# Mutating a minibinder against a Sphingobacterium TonB domain protein

The target was a TonB C-terminal domain-containing protein from an unclassified Sphingobacterium. Its binding site centred on the exposed edge of a β-sheet, with a partly hydrophobic sheet face on one side and a loop bearing charged residues on the other.

Target sequence: MVNQNPFDTIYHLPYLLIRNFMDKLKYLIFSLVTLLGTSAYAQDKAPQLSRNVDKIDQVPEAEFGLNAFRHQVANLFVPTQEAIKAKASGTLLATFVISKTGELTDIEIVKDMGYGMGEEYKRVLKEIAKKSKWKPGVHNNEKVAVKYALPLRFAL

Starting minibinder, 65 residues: SEEEEEELEELLEIVELMIEMMKKSDDPVAYYIVVTSFKAYNAVFKKDPDDPSKVTVDVYPPDEQ

The two are predicted to dock like this:
Amino acid sequence: MVNQNPFDTIYHLPYLLIRNFMDKLKYLIFSLVTLLGTSAYAQDKAPQLSRNVDKIDQVPEAEFGLNAFRHQVANLFVPTQEAIKAKASGTLLATFVISKTGELTDIEIVKDMGYGMGEEYKRVLKEIAKKSKWKPGVHNNEKVAVKYALPLRFAL
Amino acid sequence: SEEEEEELEELLEIVELMIEMMKKSDDPVAYYIVVTSFKAYNAVFKKDPDDPSKVTVDVYPPDEQ
């Protein structure tokens, strides 16, 4: 007689392994979702995670494009003497806001590498903000403030 | 590929830092453009309305730019 009795031990063991692995595996799951393309992306859109209505209708646009903006940041950035002497390596992460009027505001250093490098990153972004002209983001036919996260990586 | 793995590790590292920032924010929803070494992603961060210590994120690929 074919027994429909599931092997409870089997289900329990996979669940325990999956749960303990999930904190580390979430990095890999995000990787697979973003790399596997549109069909896998569409299949992984759970109702709580994948509603298109939550996406911005139009992203902000830097005056000369995002690549030109990143180039400005890199050209203005002067590594500190402390970082150079230490031959420091690391990642800086800043966030900023493109306002409803296209102004670059609310600069914050989320991850610093020390040696005064976070302060230098903030200085550079403030200098660019004085001349920054962005088209603001649009969502539901309204201009909206949009946050950016922008890393800089160093190996001095 | 190795470059694709490095890109996704960078993206996930940034997203994790932003999740922790979001937990400390008063905003229930935040829209970010997350920039990596190679690409820019649209990301939507939402607090669980019943538990603000829980943050979910939707990440959209750059070909929607």
């Amino acid at each position: 007689m074919v027994n429909q009795n599931p092997f409870d031990t089997i289900y329990h063991l996979p669940y325990l392994l999956i749960r303990n692995f999930m904190d580390k595996l979430k990095y890999l799951i995000f990787s697979l979702v973003t790399l596997l393309g549109t069909s896998a992306y569409a299949q992984d859109k759970a109702p709580q995670l994948s509603r298109n209505v939550d996406k911005i209708d139009q992203v902000p646009e830097a005056e000369f494009g995002l690549n030109a903006f990143r180039h400005q940041v890199a050209n203005l950035f002067v590594p500190t003497q402390e970082a150079i002497k230490a031959k420091a390596s690391g990642t800086l992460l800043a966030t900023f806001v493109i306002s409803k009027t296209g102004e670059l505001t609310d600069i914050e250093i989320v991850k610093d590498m020390g040696y005064g490098m976070g302060e230098e990153y903030k200085r550079v972004l403030k200098e660019i903000a004085k001349k920054s002209k962005w088209k603001p983001g649009v969502h539901n036919n309204e201009k909206v403030a949009v946050k950016y996260a922008l890393p800089l990586r160093f190996a001095l | 590929s190795e470059e694709e793995e490095e890109e996704l590790e960078e993206l996930l590292e940034i997203v994790e830092l932003m999740i922790e920032m979001m937990k400390k924010s008063d905003d229930p929803v935040a829209y970010y453009i997350v920039v990596t070494s190679f690409k820019a992603y649209n990301a939507v961060f939402k607090k669980d309305p019943d538990d603000p210590s829980k943050v979910t994120v939707d990440v959209y690929p750059p070909d929607e730019q």

Every structure and binding outcome described here was computed rather than measured.

In the starting model, the binder's first strand paired with target K147 and A149, extending the sheet. Its helix lay across target L93, V110 and P151, with glutamates reaching target K111 and R153, while its second strand met the target loop at D54. Each design was made from the best one so far, called the baseline, and compared with it. The modelled pose generally shifted between designs, so contacts also changed away from the mutations.

## 1. E5L/Y60H

The E5L/Y60H design was expected to be a stronger binder and became the baseline. In the binder helix, E5 had lacked a steady partner, whereas leucine found hydrophobic company in target M22. On the third strand, histidine gave up the tyrosine's hydrogen bond to the target R51 backbone and only grazed target L36 and D54. Binder Y31 also gained contact with target V146. The added packing may have helped, but neither mutation could be credited alone.

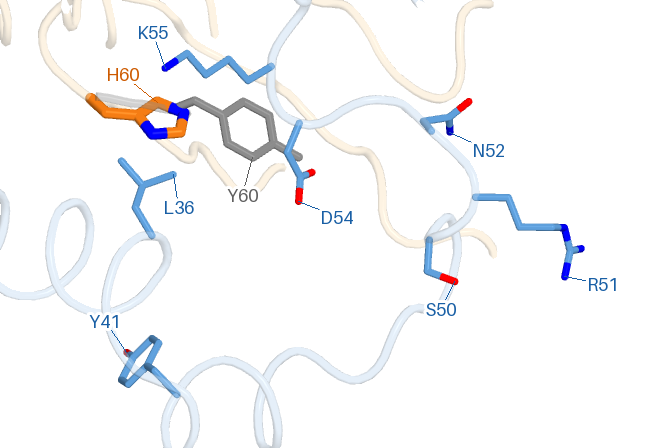
Y60H, with the old side chain in gray, the new one in orange, and target residues including L36, R51 and D54 in blue. Here and below, any dashes link polar atoms that lie close in one sampled model; the text counts only contacts that most of the models share.

## 2. I33V/T56S

Together, I33V/T56S were predicted to be very harmful. Valine, a carbon shorter than isoleucine, preserved the first strand's backbone pairing and its packing against target V59 and Y148, but no longer reached target V146. Binder position 56, on the third strand, had no lasting contact before or after. These modest changes did not explain so large a setback.

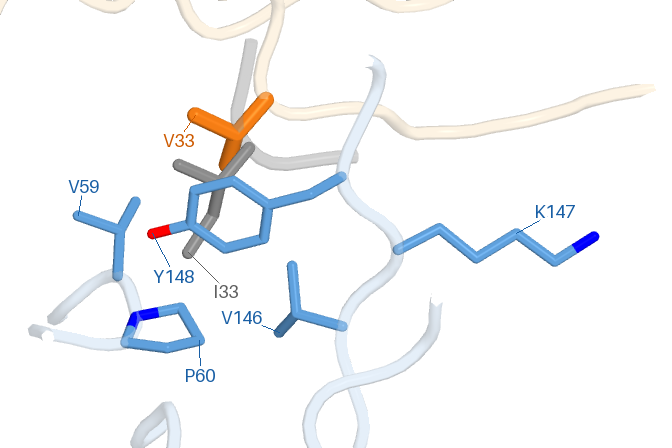
I33V beside target V59, V146, K147 and Y148.

## 3. E10N/M21Q

With E10N/M21Q, both in the helix, a weaker binder was expected. Binder E10 had rested against target R153; asparagine hydrogen-bonded to it but offered no complementary charge. Glutamine kept the methionine's contact with target V110, placing a polar amide by a hydrophobic side chain, and binder Y32 lost target Y148. Either the missing charge or the added polarity could have been responsible.

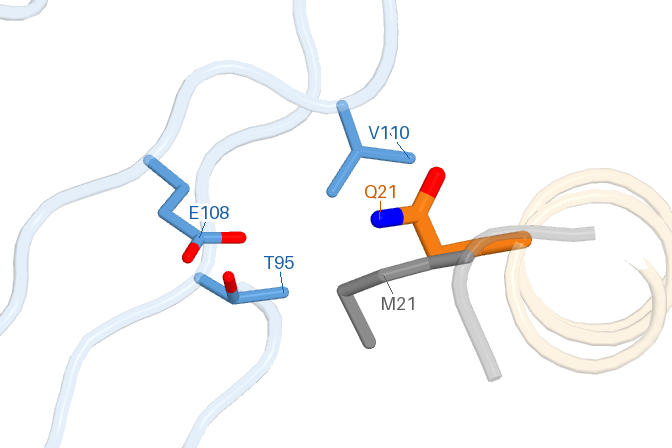
M21Q with target T95, E108 and V110.

## 4. L12M/E13P

The neighbouring helix mutations L12M/E13P were predicted to be harmful. Binder position 12 had no stable target contact in either form. Proline removed the hydrogen bond to target T91 and the salt bridge to target R153 that binder E13 had made. Lacking a backbone NH, proline also tends to disrupt helices, which made it the likelier cause.

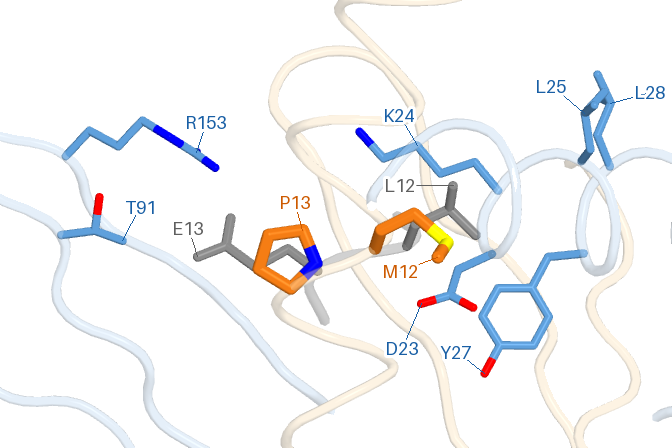
L12M and E13P, with target residues including Y27, T91 and R153.

## 5. P28E/F38A

P28E/F38A was predicted to be harmless but brought no gain, so the baseline stood. Both positions lay in binder loops. Residue 28 had no regular partner, and residue 38 only brushed target R70, whether as phenylalanine or alanine. The aromatic ring had apparently contributed little.

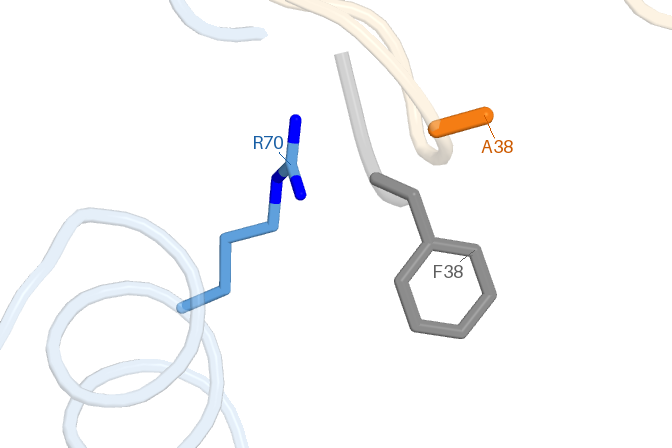
F38A near target R70.

## 6. Y32A

The single mutation Y32A was predicted to be helpful and was carried forward. This first-strand tyrosine had lain against target T95, K147 and Y148, while alanine made only glancing contacts. The binder helix resettled: E10 formed a salt bridge with target R153, E13 switched from target R153 and T91 to K111, M18 reached target K147, and L17 left target L93. Removing the bulky ring may have let the whole binder sit more favourably, outweighing the local packing it lost.

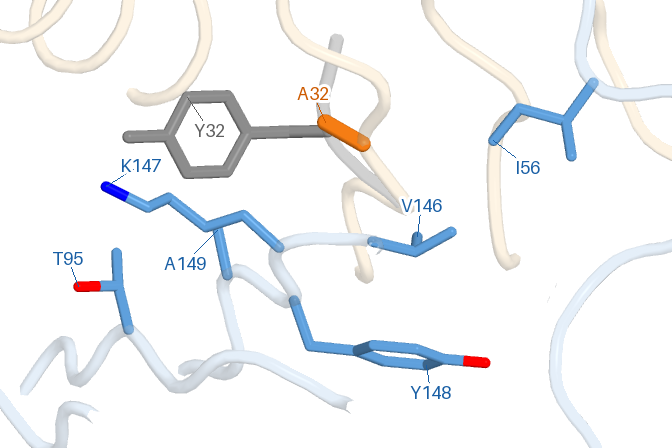
Y32A among target T95, V146, K147 and Y148.

## 7. I14A/K46E

From I14A/K46E, a much weaker binder was expected. In the helix, alanine scarcely reached target L93, which isoleucine had covered. On the second strand, reversing the charge broke the salt bridge to target D54, and binder V44 slid from target D54 and K55 to V53. Both flanks of the interface were disturbed at once, which probably accounted for the size of the loss.

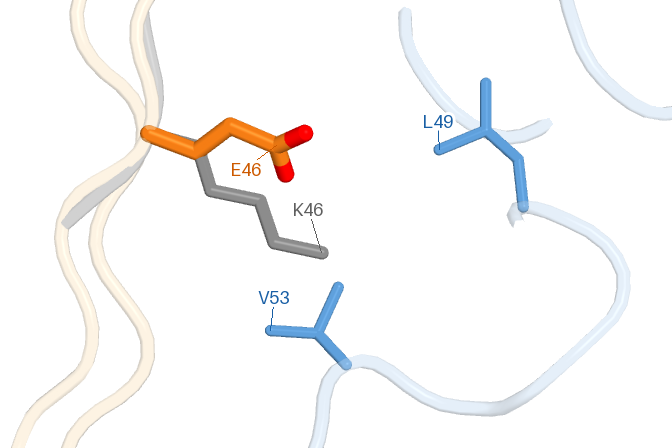
K46E near target L49 and V53, with the old binder laid onto the new pose.

## 8. N42W/K46N

The second-strand pair N42W/K46N was predicted to be harmful. Binder N42 had nestled against target K55 and I56, hydrogen-bonding to the I56 backbone; tryptophan lay against target V146 instead. Asparagine at binder position 46 lost the salt bridge to target D54. Both designs that replaced this lysine fared poorly, suggesting that it mattered, although neither isolated it.

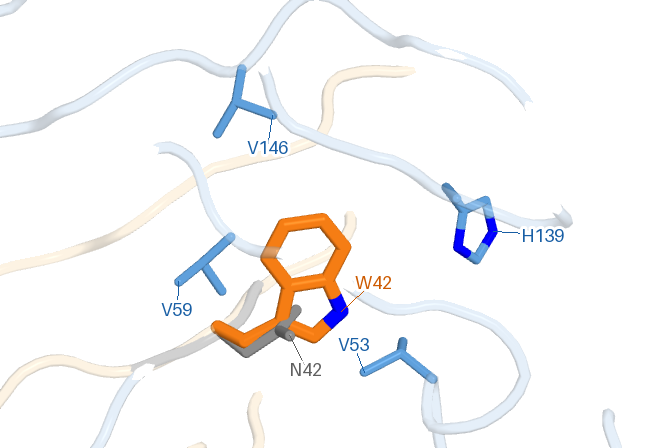
N42W with target V59, H139 and V146, the old binder superimposed on the new pose.

## 9. E10Y

E10Y alone was expected to give a weaker binder. The tyrosine leaned from the helix onto target P151, replacing the glutamate's salt bridge with target R153, and binder M21 lost target T95. Aromatic rings often sit well on proline, but here the charge pair seemed to be worth more.

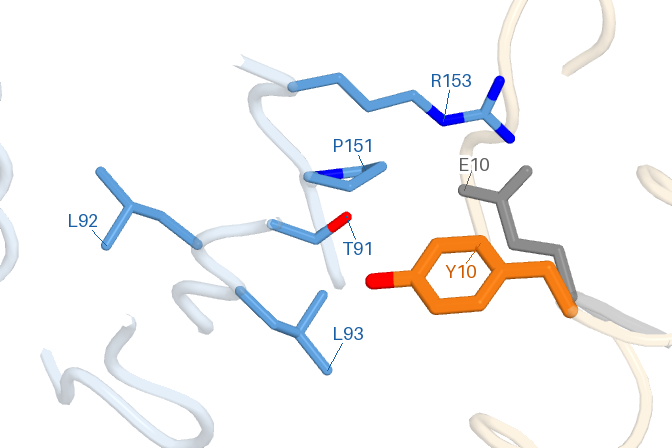
E10Y with target L93, P151 and R153, the old binder overlaid on the new pose.

## 10. H60Y

Restoring the original tyrosine with H60Y was predicted to be about neutral, and the baseline kept histidine. Binder H60 had by now settled against target V53 and K55, with a hydrogen bond to the D54 backbone. Tyrosine touched target K55 and bonded to its backbone instead, while binder N42 let go of target I56. Either polar ring appeared able to serve this loop.

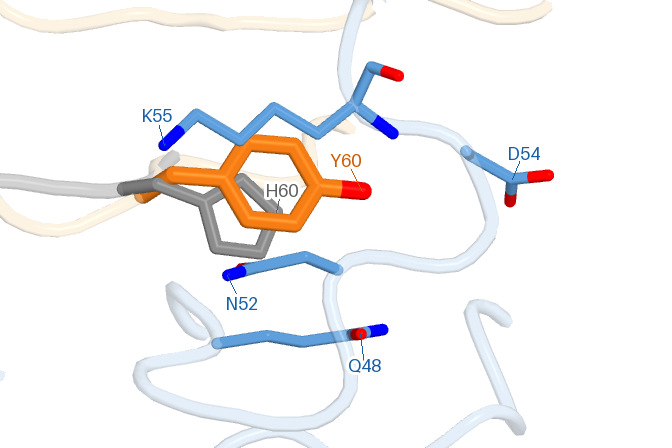
H60Y beside target N52, D54 and K55, with the old binder placed on the new pose.

## 11. E10R/S37A

E10R/S37A was predicted to be severely harmful. The binder could not be placed reliably, so its new contacts were unknown. In the baseline, binder E10 had paired with target R153, and loop residue S37 had bonded through its backbone to target R70. Alanine retains that backbone, so repulsion between the new arginine and target R153 was the more plausible cause.

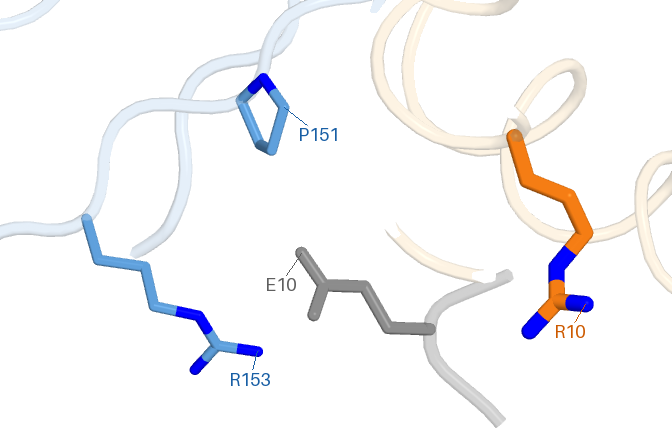
E10R near target P151 and R153, with the variant laid onto the earlier design's pose.

## 12. A43W/H60R

The design carrying A43W/H60R was expected to be a far weaker binder. On the second strand, A43 had skimmed target I56, and tryptophan found no steady partner. Arginine stayed against target K55 but lost the histidine's contacts with target V53 and the D54 backbone. A positive charge beside lysine, or a tryptophan straining the binder's fold, might have contributed; the contacts alone did not settle it.

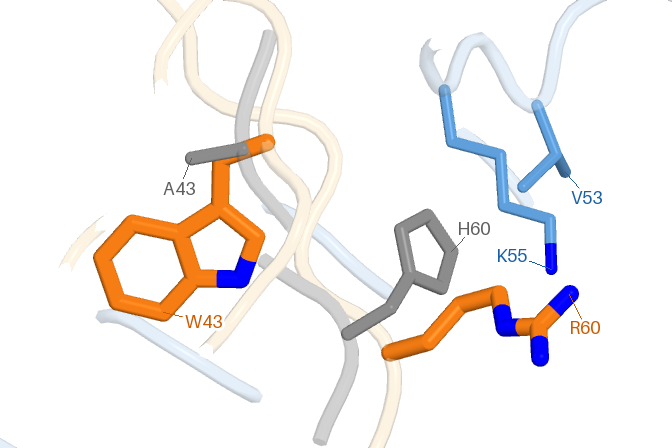
H60R and A43W with target V53 and K55, the old binder superimposed on the new pose.

## 13. I33F

On its own, I33F was predicted to be very harmful. Like isoleucine, phenylalanine touched target V59 and Y148 and kept the backbone bonds to target K147 and A149. Unchanged partners offered no explanation, though a large rigid ring may have fitted poorly in the space beside the paired strands.

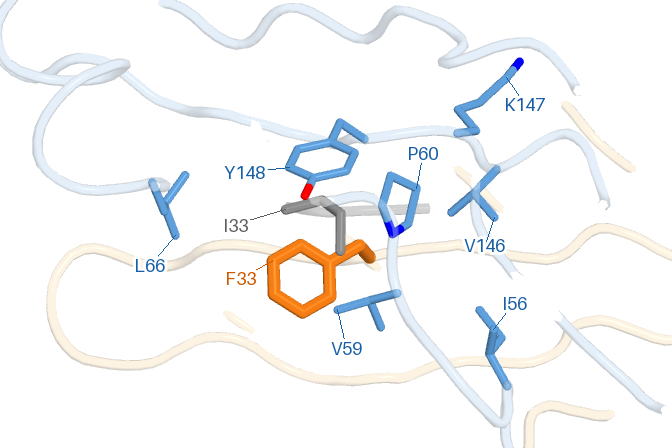
I33F among target I56, V59, L66 and Y148.

## 14. I33R/V35T

The first-strand mutations I33R/V35T were expected to make a much weaker binder. Both residues kept their backbone pairing and packing partners, and threonine even added a hydrogen bond to the target A149 backbone. However, a charged side chain now lay by target V59 and Y148, and a hydroxyl by target L150, while binder N42 and V44 lost target K55. The cost of burying polar groups was a reasonable explanation.

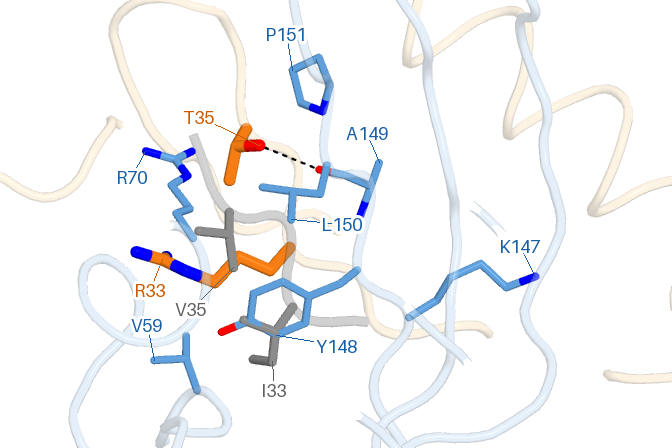
I33R and V35T with target V59, Y148, A149 and L150.

## 15. A30E/I33V

A30E/I33V was predicted to be helpful, and both mutations entered the baseline. Binder A30, on the first strand, had made no steady contact, whereas glutamate lay along target K147 and formed a salt bridge with it. Valine retained the isoleucine's backbone bonds and its contacts with target V59 and Y148. The new charge pair offered a possible reason for the gain, but neither mutation was tested alone. I33V had also appeared in design 2, with another partner mutation and another baseline, so its own effect remained unresolved.

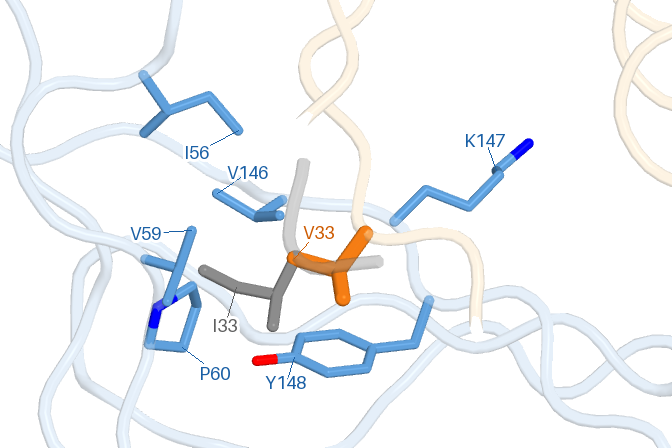
I33V with target I56, V59, K147 and Y148.

## 16. M21R/V44I

M21R/V44I was expected to yield a weaker binder and was not kept. In the helix, arginine retained target V110 and traded the methionine's contact with target T95 for a salt bridge to E108. On the second strand, isoleucine added target I56 and H139 to the valine's contacts with D54 and K55. These gains did not explain the result, although, as in design 3, a polar replacement for binder M21 may have suited target V110 poorly.

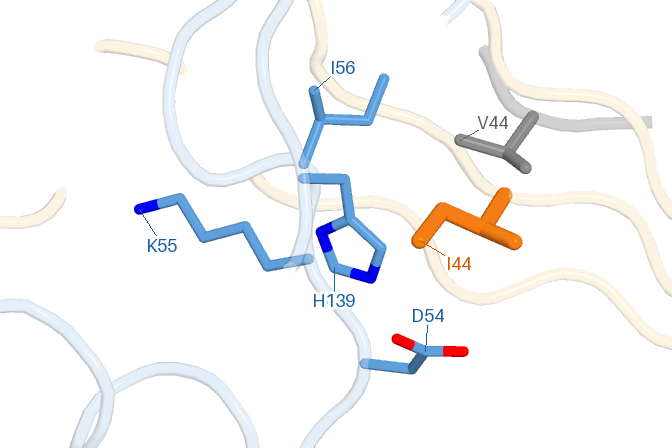
V44I beside target D54, K55, I56 and H139.

## The final design

The best design overall was design 15, carrying E5L/A30E/Y32A/I33V/Y60H. It was expected to be a far stronger binder than the start, and its interface was modelled with confidence.

Final sequence: SEEELEELEELLEIVELMIEMMKKSDDPVEYAVVVTSFKAYNAVFKKDPDDPSKVTVDVHPPDEQ

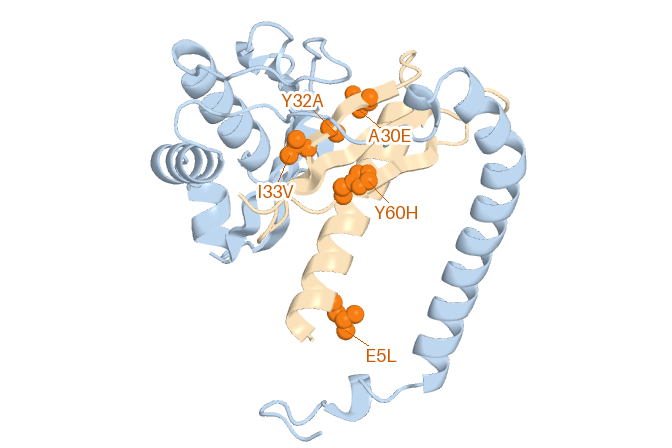
The final complex, with the target in pale blue, the binder in pale orange, and side chains that differ from the start as orange spheres.

## What this target wants from a binder

The predictions favoured a binder strand paired with the backbone of target K147 and A149. Along it they preferred compact aliphatic side chains at binder positions 33 and 35, facing target V59, Y148 and L150, and alanine over tyrosine at 32. The best design also set E30 against target K147 and Y31 against target I56, H139 and V144.

On the sheet face, the favoured helix offered hydrophobic I14, M18 and M21, with acidic E10 and E13 meeting target R153 and K111. On the other flank, binder N42, V44 and K46 held the target loop from D54 to I56, and either histidine or tyrosine served at binder position 60.

The changes most clearly disfavoured by the predictions, each tested alone, were phenylalanine at binder position 33 and tyrosine in place of E10. Paired mutations argued less directly against charge reversals at binder positions 10 and 46, proline in the helix, a shortened side chain at 14, and polar residues at 21, 33 or 35.